# Side-chain choices in a minibinder against a MarR regulator

How can a small protein cover exposed hydrocarbon while accommodating the charges beside it? That is the problem posed by this site on a MarR family DNA-binding transcriptional regulator from Pseudonocardiaceae, whose helices mix aliphatic side chains with arginines, aspartates and glutamates.

Target sequence: MLLMHLGRDVDARLRRQLSAYGLTPRHGYTLSHLCENGPTSQQSLLDVLDVDPSVLVAILNDLENAGLAERKRDPEDRRRHIVEMSEQGRSALTAMEGTIDTIERELLADLSPADADQLRSLLAKVRSPAGNSCVGD

Starting binder, 78 residues: SNDRGFIVLVILKVYIAFLKELLAQGIYVVDDEDGELIPIEVEEDEEEEAKKELEDLIKQAEAFFGMYYNLYMRRKRQ

This is the structural model for those sequences.
Amino acid sequence: MLLMHLGRDVDARLRRQLSAYGLTPRHGYTLSHLCENGPTSQQSLLDVLDVDPSVLVAILNDLENAGLAERKRDPEDRRRHIVEMSEQGRSALTAMEGTIDTIERELLADLSPADADQLRSLLAKVRSPAGNSCVGD
Amino acid sequence: SNDRGFIVLVILKVYIAFLKELLAQGIYVVDDEDGELIPIEVEEDEEEEAKKELEDLIKQAEAFFGMYYNLYMRRKRQ
Repeated sequence: MLLMHLGRDVDARLRRQLSAYGLTPRHGYTLSHLCENGPTSQQSLLDVLDVDPSVLVAILNDLENAGLAERKRDPEDRRRHIVEMSEQGRSALTAMEGTIDTIERELLADLSPADADQLRSLLAKVRSPAGNSCVGD
Repeated sequence: SNDRGFIVLVILKVYIAFLKELLAQGIYVVDDEDGELIPIEVEEDEEEEAKKELEDLIKQAEAFFGMYYNLYMRRKRQ
């Protein structure tokens, strides 16, 4: 119950931040993919986002109109388009990353440093179970 | 250390799993004044719309998780 409430609050805060720039979470995910992978074909973005082509075109139009990404013809195959993140897009991602850090700091504000470290340690065990058997520990 | 943001990612992951379970059970929710998700009764002719709204909430939360997971992994590798 408490984790559901916190998850709702996190989601709502992140949505409000993006909507102030006229963006949705899918725009943010697209930018983060471009940040990690560099110039990416439009076809690869379709596969990664698992959306209809018309939805991807709308996302890319919005990002280009906001100055956050750019479409260019592939110099080795001018029938293809390559998508690149702009410097403004990189700055937007940095601001979004800062928001997640702020949210986490606020969630941990009433915990001692030792308790916060213990919470991280326990959650890390759940995320990445040991390679040993699943005997009840 | 370089695990900043990890707890928020776990919280988002649990939240997404919870919403998917609600969808699977046909349970539709709204926020109350205190930010709690509470079940609502949906008229039979409104159920498809309520389902689509919950599906959209899940899709947007999944996009956030993907975005912050990418940023978290990029920072952790540094």

All structures and outcomes here are computed predictions, and real binding may differ. Each trial makes substitutions in the best binder so far, called the reference, and is compared with it.

## 1. V14I

Val14, in the binder's first helix, rests against target Leu3 and Met4. V14I leaves the prediction about level and is not kept. Isoleucine touches only Leu3, so its extra carbon seems to add nothing useful.

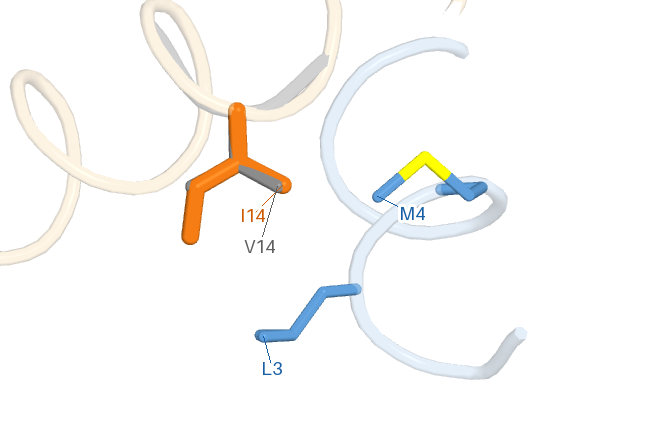
V14I, with the old side chain gray, the new one orange, and target Leu3 and Met4 blue. Only one of the repeated predictions is pictured each time, with dashes for its possible hydrogen bonds; the description keeps to bonds found in a majority of the models.

## 2. V14S

V14S puts a small polar group in place of the same valine, beside target Leu3 and Met4. It comes out ahead in the prediction and becomes the reference. Serine only grazes those residues, so local packing does not explain the gain. Elsewhere, binder Asp3 pairs with target Arg120, while backbone hydrogen bonds to target Glu104 disappear.

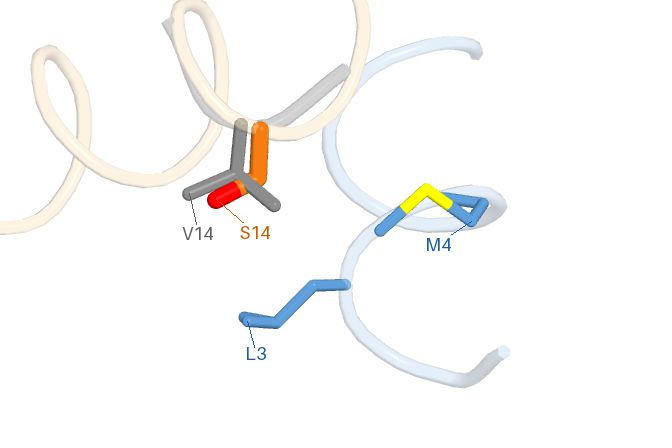
V14S beside target Leu3 and Met4.

## 3. N2D and G66M

Binder Asn2, in the opening loop, brushes target Arg120, and Gly66, in the second helix, scarcely reaches target Tyr29 and Ser32. The pair makes little predicted difference and is dropped. Met66 lies against Tyr29, while Asp2 finds no lasting partner.

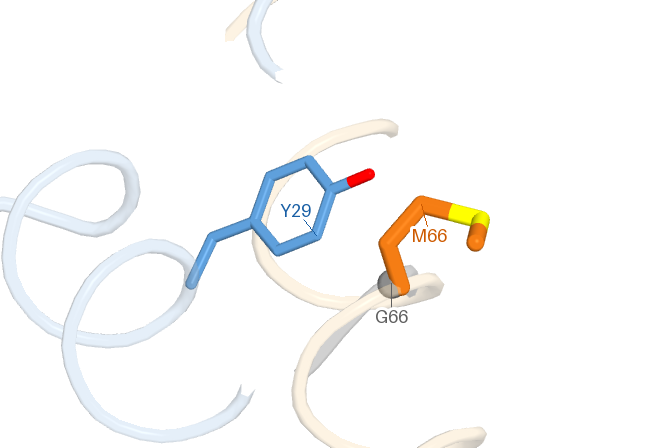
G66M beside target Tyr29.

## 4. F64M

Phe64, in the binder's second helix, contacts target Asp11, Leu14, Arg15, Leu18 and Pro25. F64M is expected to help and is carried forward. Methionine keeps all these neighbors except Asp11, and the binder regains backbone hydrogen bonds to target Glu104. A flexible chain may fit this largely nonpolar patch better than a rigid ring.

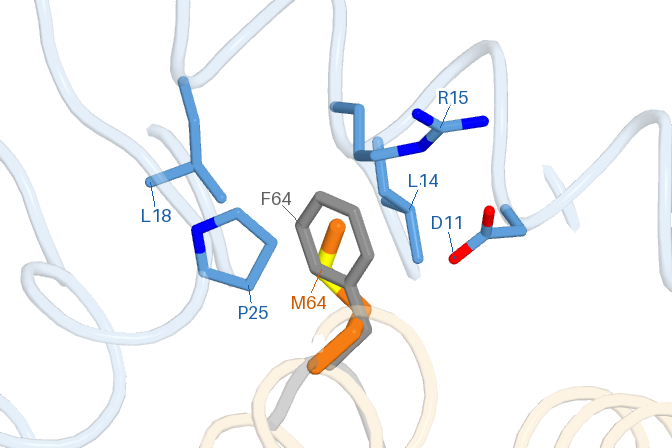
F64M among target Asp11, Leu14, Arg15, Leu18 and Pro25.

## 5. A61S

Nearby, binder Ala61 lightly touches target Asp11. With A61S the prediction hardly moves, and alanine stays. The hydroxyl hydrogen-bonds to target Asp11 and Arg15, perhaps only repaying the cost of displacing water.

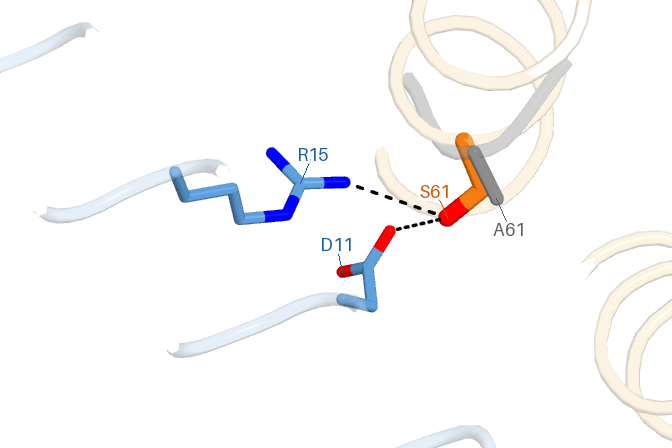
A61S beside target Asp11 and Arg15.

## 6. I11V and L71R

Ile11, in the binder's first helix, touches target Leu6; Leu71, in the second, meets target Leu93 and Glu97. Together the substitutions come out ahead in the prediction, and both are kept. Val11 contacts target Leu6, Gly7 and Val10. Arg71 lies against target Glu97 and Ile100, hydrogen-bonds to the Glu97 backbone and forms a salt bridge with Asp101. This trial alone cannot apportion the credit.

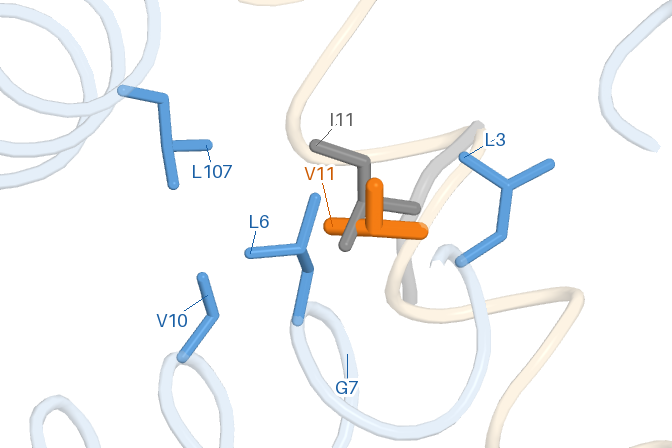
I11V among target Leu3, Leu6, Gly7, Val10 and Leu107.

## 7. R71L

R71L removes the binder arginine that engages target Glu97, Ile100 and Asp101. The predicted result is about the same, so Arg71 remains. Leucine again rests on target Leu93 and Glu97. The salt bridge appears dispensable, which points to I11V as the source of the preceding gain.

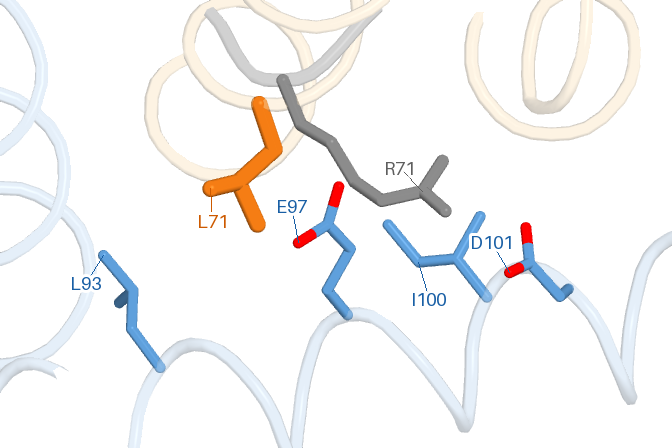
R71L beside target Leu93, Glu97, Ile100 and Asp101.

## 8. F6Y and Y68V

Phe6, at the start of the binder's first helix, covers target Arg120, Leu123 and Ala124, its backbone bonded to Glu104. Binder Tyr68 touches target Leu14, Glu97 and Ile100 and bonds to the Met96 backbone. The pair is expected to help and enters the reference. Tyr6 adds a hydrogen bond to the backbone of target Ala124 and contact with Val135, while Val68 touches only Ile100. The new hydroxyl, reduced crowding at position 68, or both may be responsible.

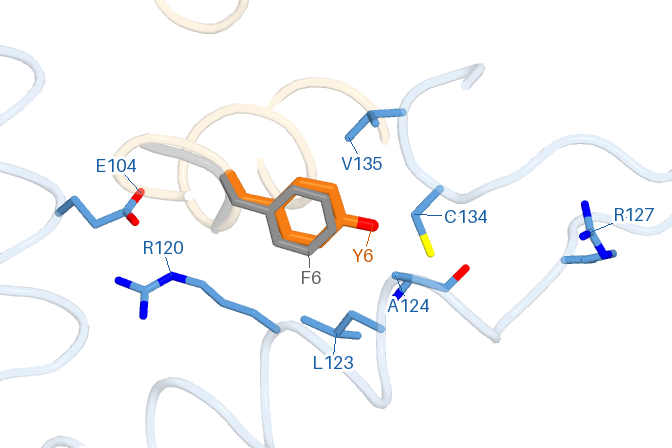
F6Y with target Glu104, Arg120, Leu123, Ala124 and Val135.

## 9. D3W and R71Y

Binder Asp3 makes a backbone hydrogen bond with target Arg120; binder Arg71 touches target Glu97 and pairs with Asp101. The variant ties in the prediction and is set aside. Trp3 merely grazes target Cys134. Tyr71 contacts target Glu97 and Ile100 and hydrogen-bonds to Asp101, again suggesting that positive charge is optional here.

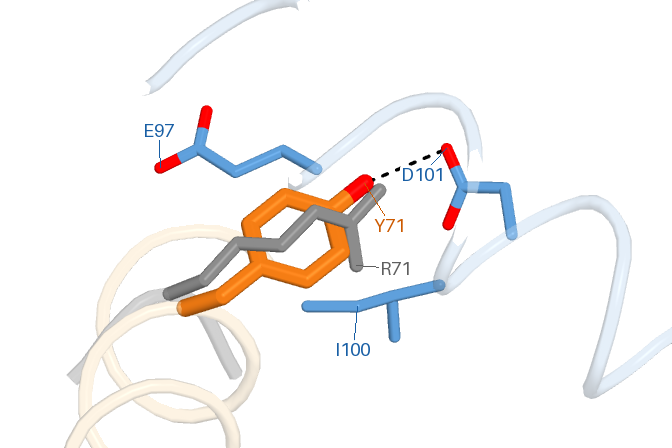
R71Y beside target Glu97, Ile100 and Asp101.

## 10. R74E

Arg74, late in the binder's second helix, forms salt bridges with target Glu36 and Glu97. Reversing its charge has little predicted effect, and arginine stays. Glu74 sits near both acids, where repulsion would be expected; water may screen these charges.

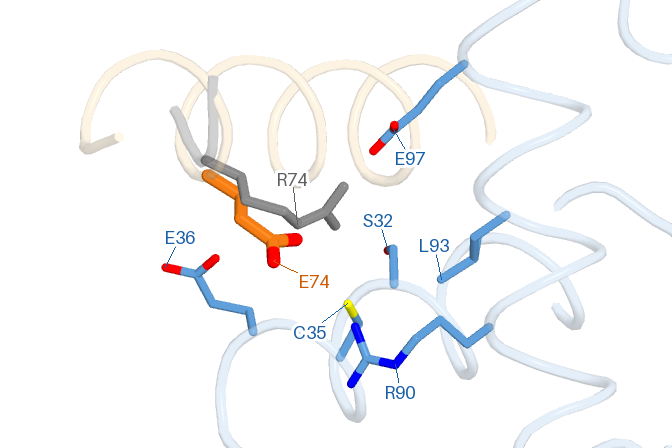
R74E with nearby target residues including Glu36 and Glu97.

## 11. K59Y

Lys59, earlier in that binder helix, only skims target Arg26 and Asp50. K59Y is expected neither to help nor to hurt and is not retained. The ring leans on Arg26, a contact apparently too peripheral to matter.

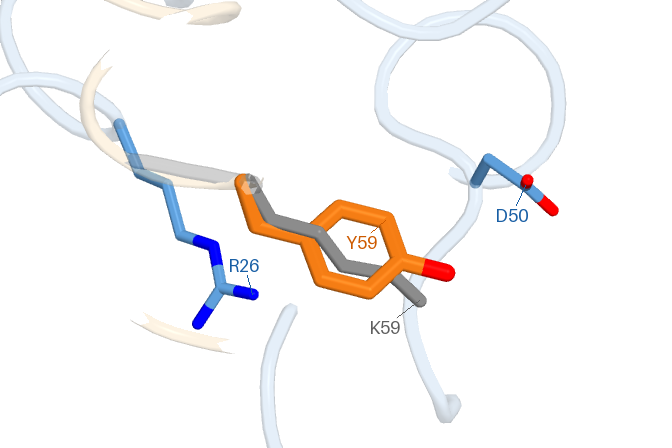
K59Y beside target Arg26 and Asp50.

## 12. Y15M and M64R

Tyr15, in the binder's first helix, spans target Met4, Gly7, Arg8 and Asp11. Binder Met64 covers target Leu14, Arg15, Leu18 and Pro25. This variant comes out behind in the prediction and is discarded. Met15 no longer reaches Met4. Arg64 gains a salt bridge with Asp11 but brings positive charge near Arg15 and the leucines. That environment may be costly, although losing the Tyr15 ring could also explain the decline.

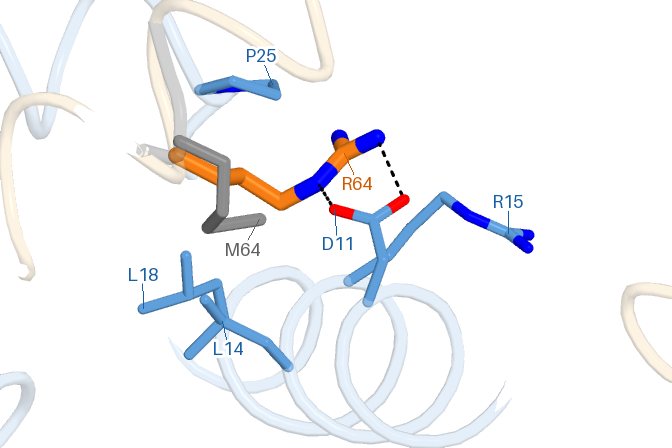
M64R among target Asp11, Leu14, Arg15, Leu18 and Pro25.

## 13. V11L

Binder Val11 sits against target Leu6, Gly7 and Val10. V11L comes out level in the prediction, leaving valine in place. Leucine contacts target Leu3 and Leu6. Since it is as large as isoleucine, valine's earlier advantage probably involves shape more than size.

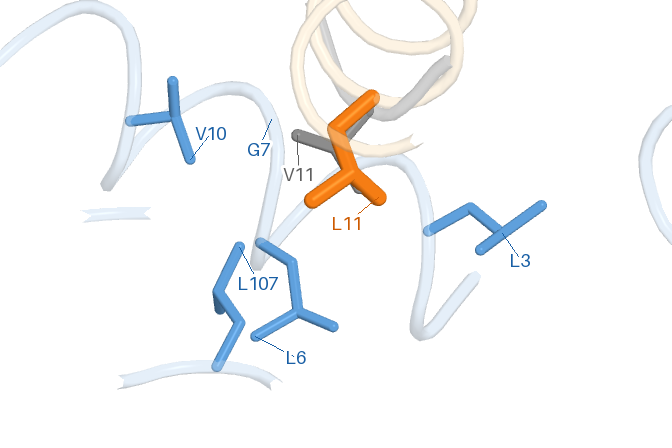
V11L among target Leu3, Leu6, Gly7, Val10 and Leu107.

## 14. S14A and F18Y

Binder Ser14 now touches target Leu3 and hydrogen-bonds to the backbone of Met4, which binder Phe18 also contacts. The prediction is essentially unchanged, and neither substitution is kept. Ala14 still meets Leu3, and Tyr18 meets Met4, suggesting that the serine's hydrogen bond is not essential.

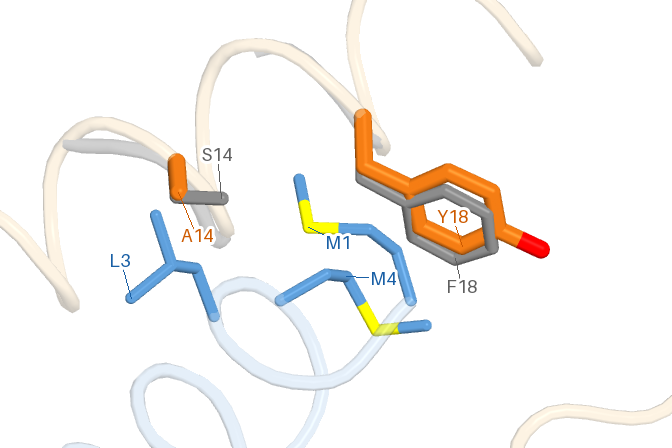
S14A and F18Y beside target Met1, Leu3 and Met4.

## 15. D31M

Asp31, on the binder's first strand, has no stable target contact in the reference. D31M comes out ahead in the prediction and is adopted. Methionine lies against target Arg15. Arginine has a hydrocarbon stem as well as a charged tip, which may explain why a long nonpolar neighbor suits it.

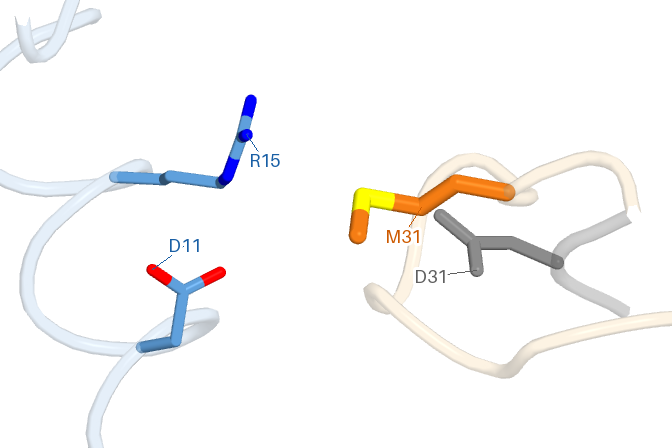
D31M beside target Asp11 and Arg15.

## 16. S14V and R77A

Binder Ser14 contacts target Leu3 and Met4, bonding to the latter's backbone; Arg77, near the binder's end, pairs with target Glu36. No appreciable change is predicted, and the reference stands. Val14 keeps both neighbors without the hydrogen bond, while Ala77 has no consistent partner. Serine's earlier advantage may depend on the surrounding sequence, or R77A may offset its loss.

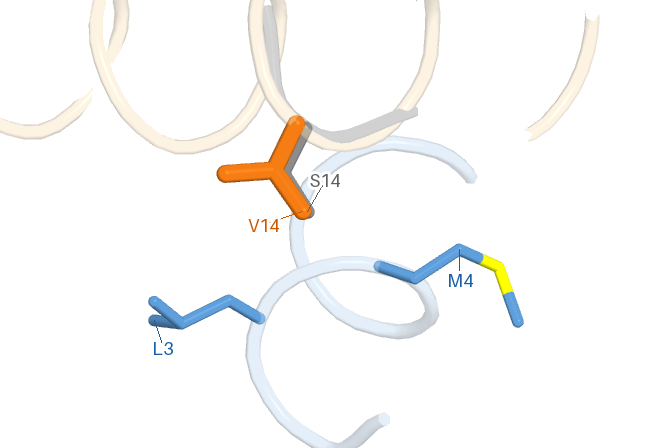
S14V beside target Leu3 and Met4.

## 17. Q60Y

Gln60, in the binder's second helix, touches target Pro25 and Arg26 and bonds to the Arg26 backbone. Q60Y roughly matches the reference in the prediction and is not kept. Tyrosine additionally reaches target Arg15 and Thr24, but the hydrogen bond and binder Asp56's salt bridge with Arg26 vanish. These changes plausibly cancel.

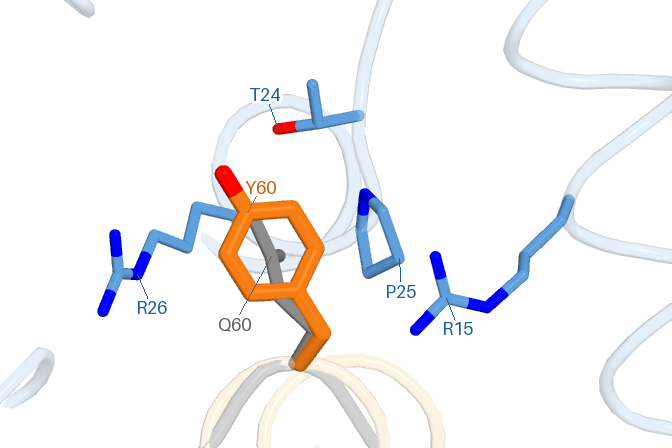
Q60Y beside target Arg15, Thr24, Pro25 and Arg26.

## The resulting design

The best design carries F6Y, I11V, V14S, D31M, F64M, Y68V and L71R. It comes out far ahead of the start in the prediction, with a confidently modelled interface.

Final sequence: SNDRGYIVLVVLKSYIAFLKELLAQGIYVVMDEDGELIPIEVEEDEEEEAKKELEDLIKQAEAMFGMVYNRYMRRKRQ

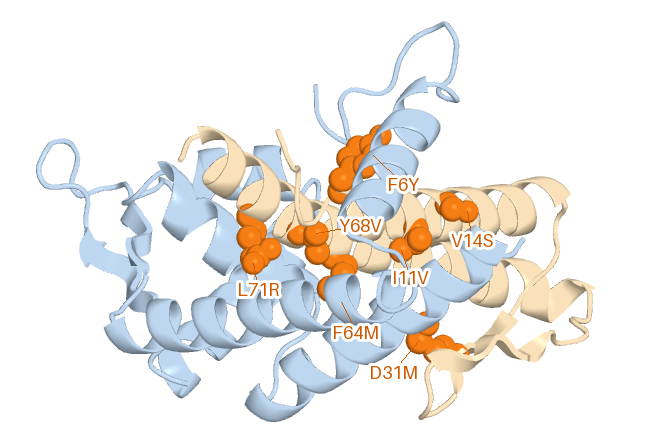
The final complex, with the target pale blue, the binder pale orange and side chains that differ from the start as orange spheres.

## What this target wants

The predictions favor nonpolar packing from both binder helices. In the first, Tyr6, Ile7 and Val8 cover the target surface around Ile100, Leu108 and Leu123, while the backbone at the helix's start bonds to target Glu104. Binder position 11 suits valine, with leucine tolerated, and position 14 accepts several small or aliphatic residues.

In the second helix, the predictions favor flexible, uncharged Met64 against target Leu14, Leu18 and Pro25, supported by binder Met31 against target Arg15. Binder Val68 is favored together with Tyr6, though their separate contributions are unknown.

The combination to avoid is arginine at binder position 64 with loss of the Tyr15 ring, which is expected to hurt. Salt bridges from binder positions 71, 74 and 77 seem optional, and added bulk at 59, 60 or 66 brings no predicted benefit in the variants tried.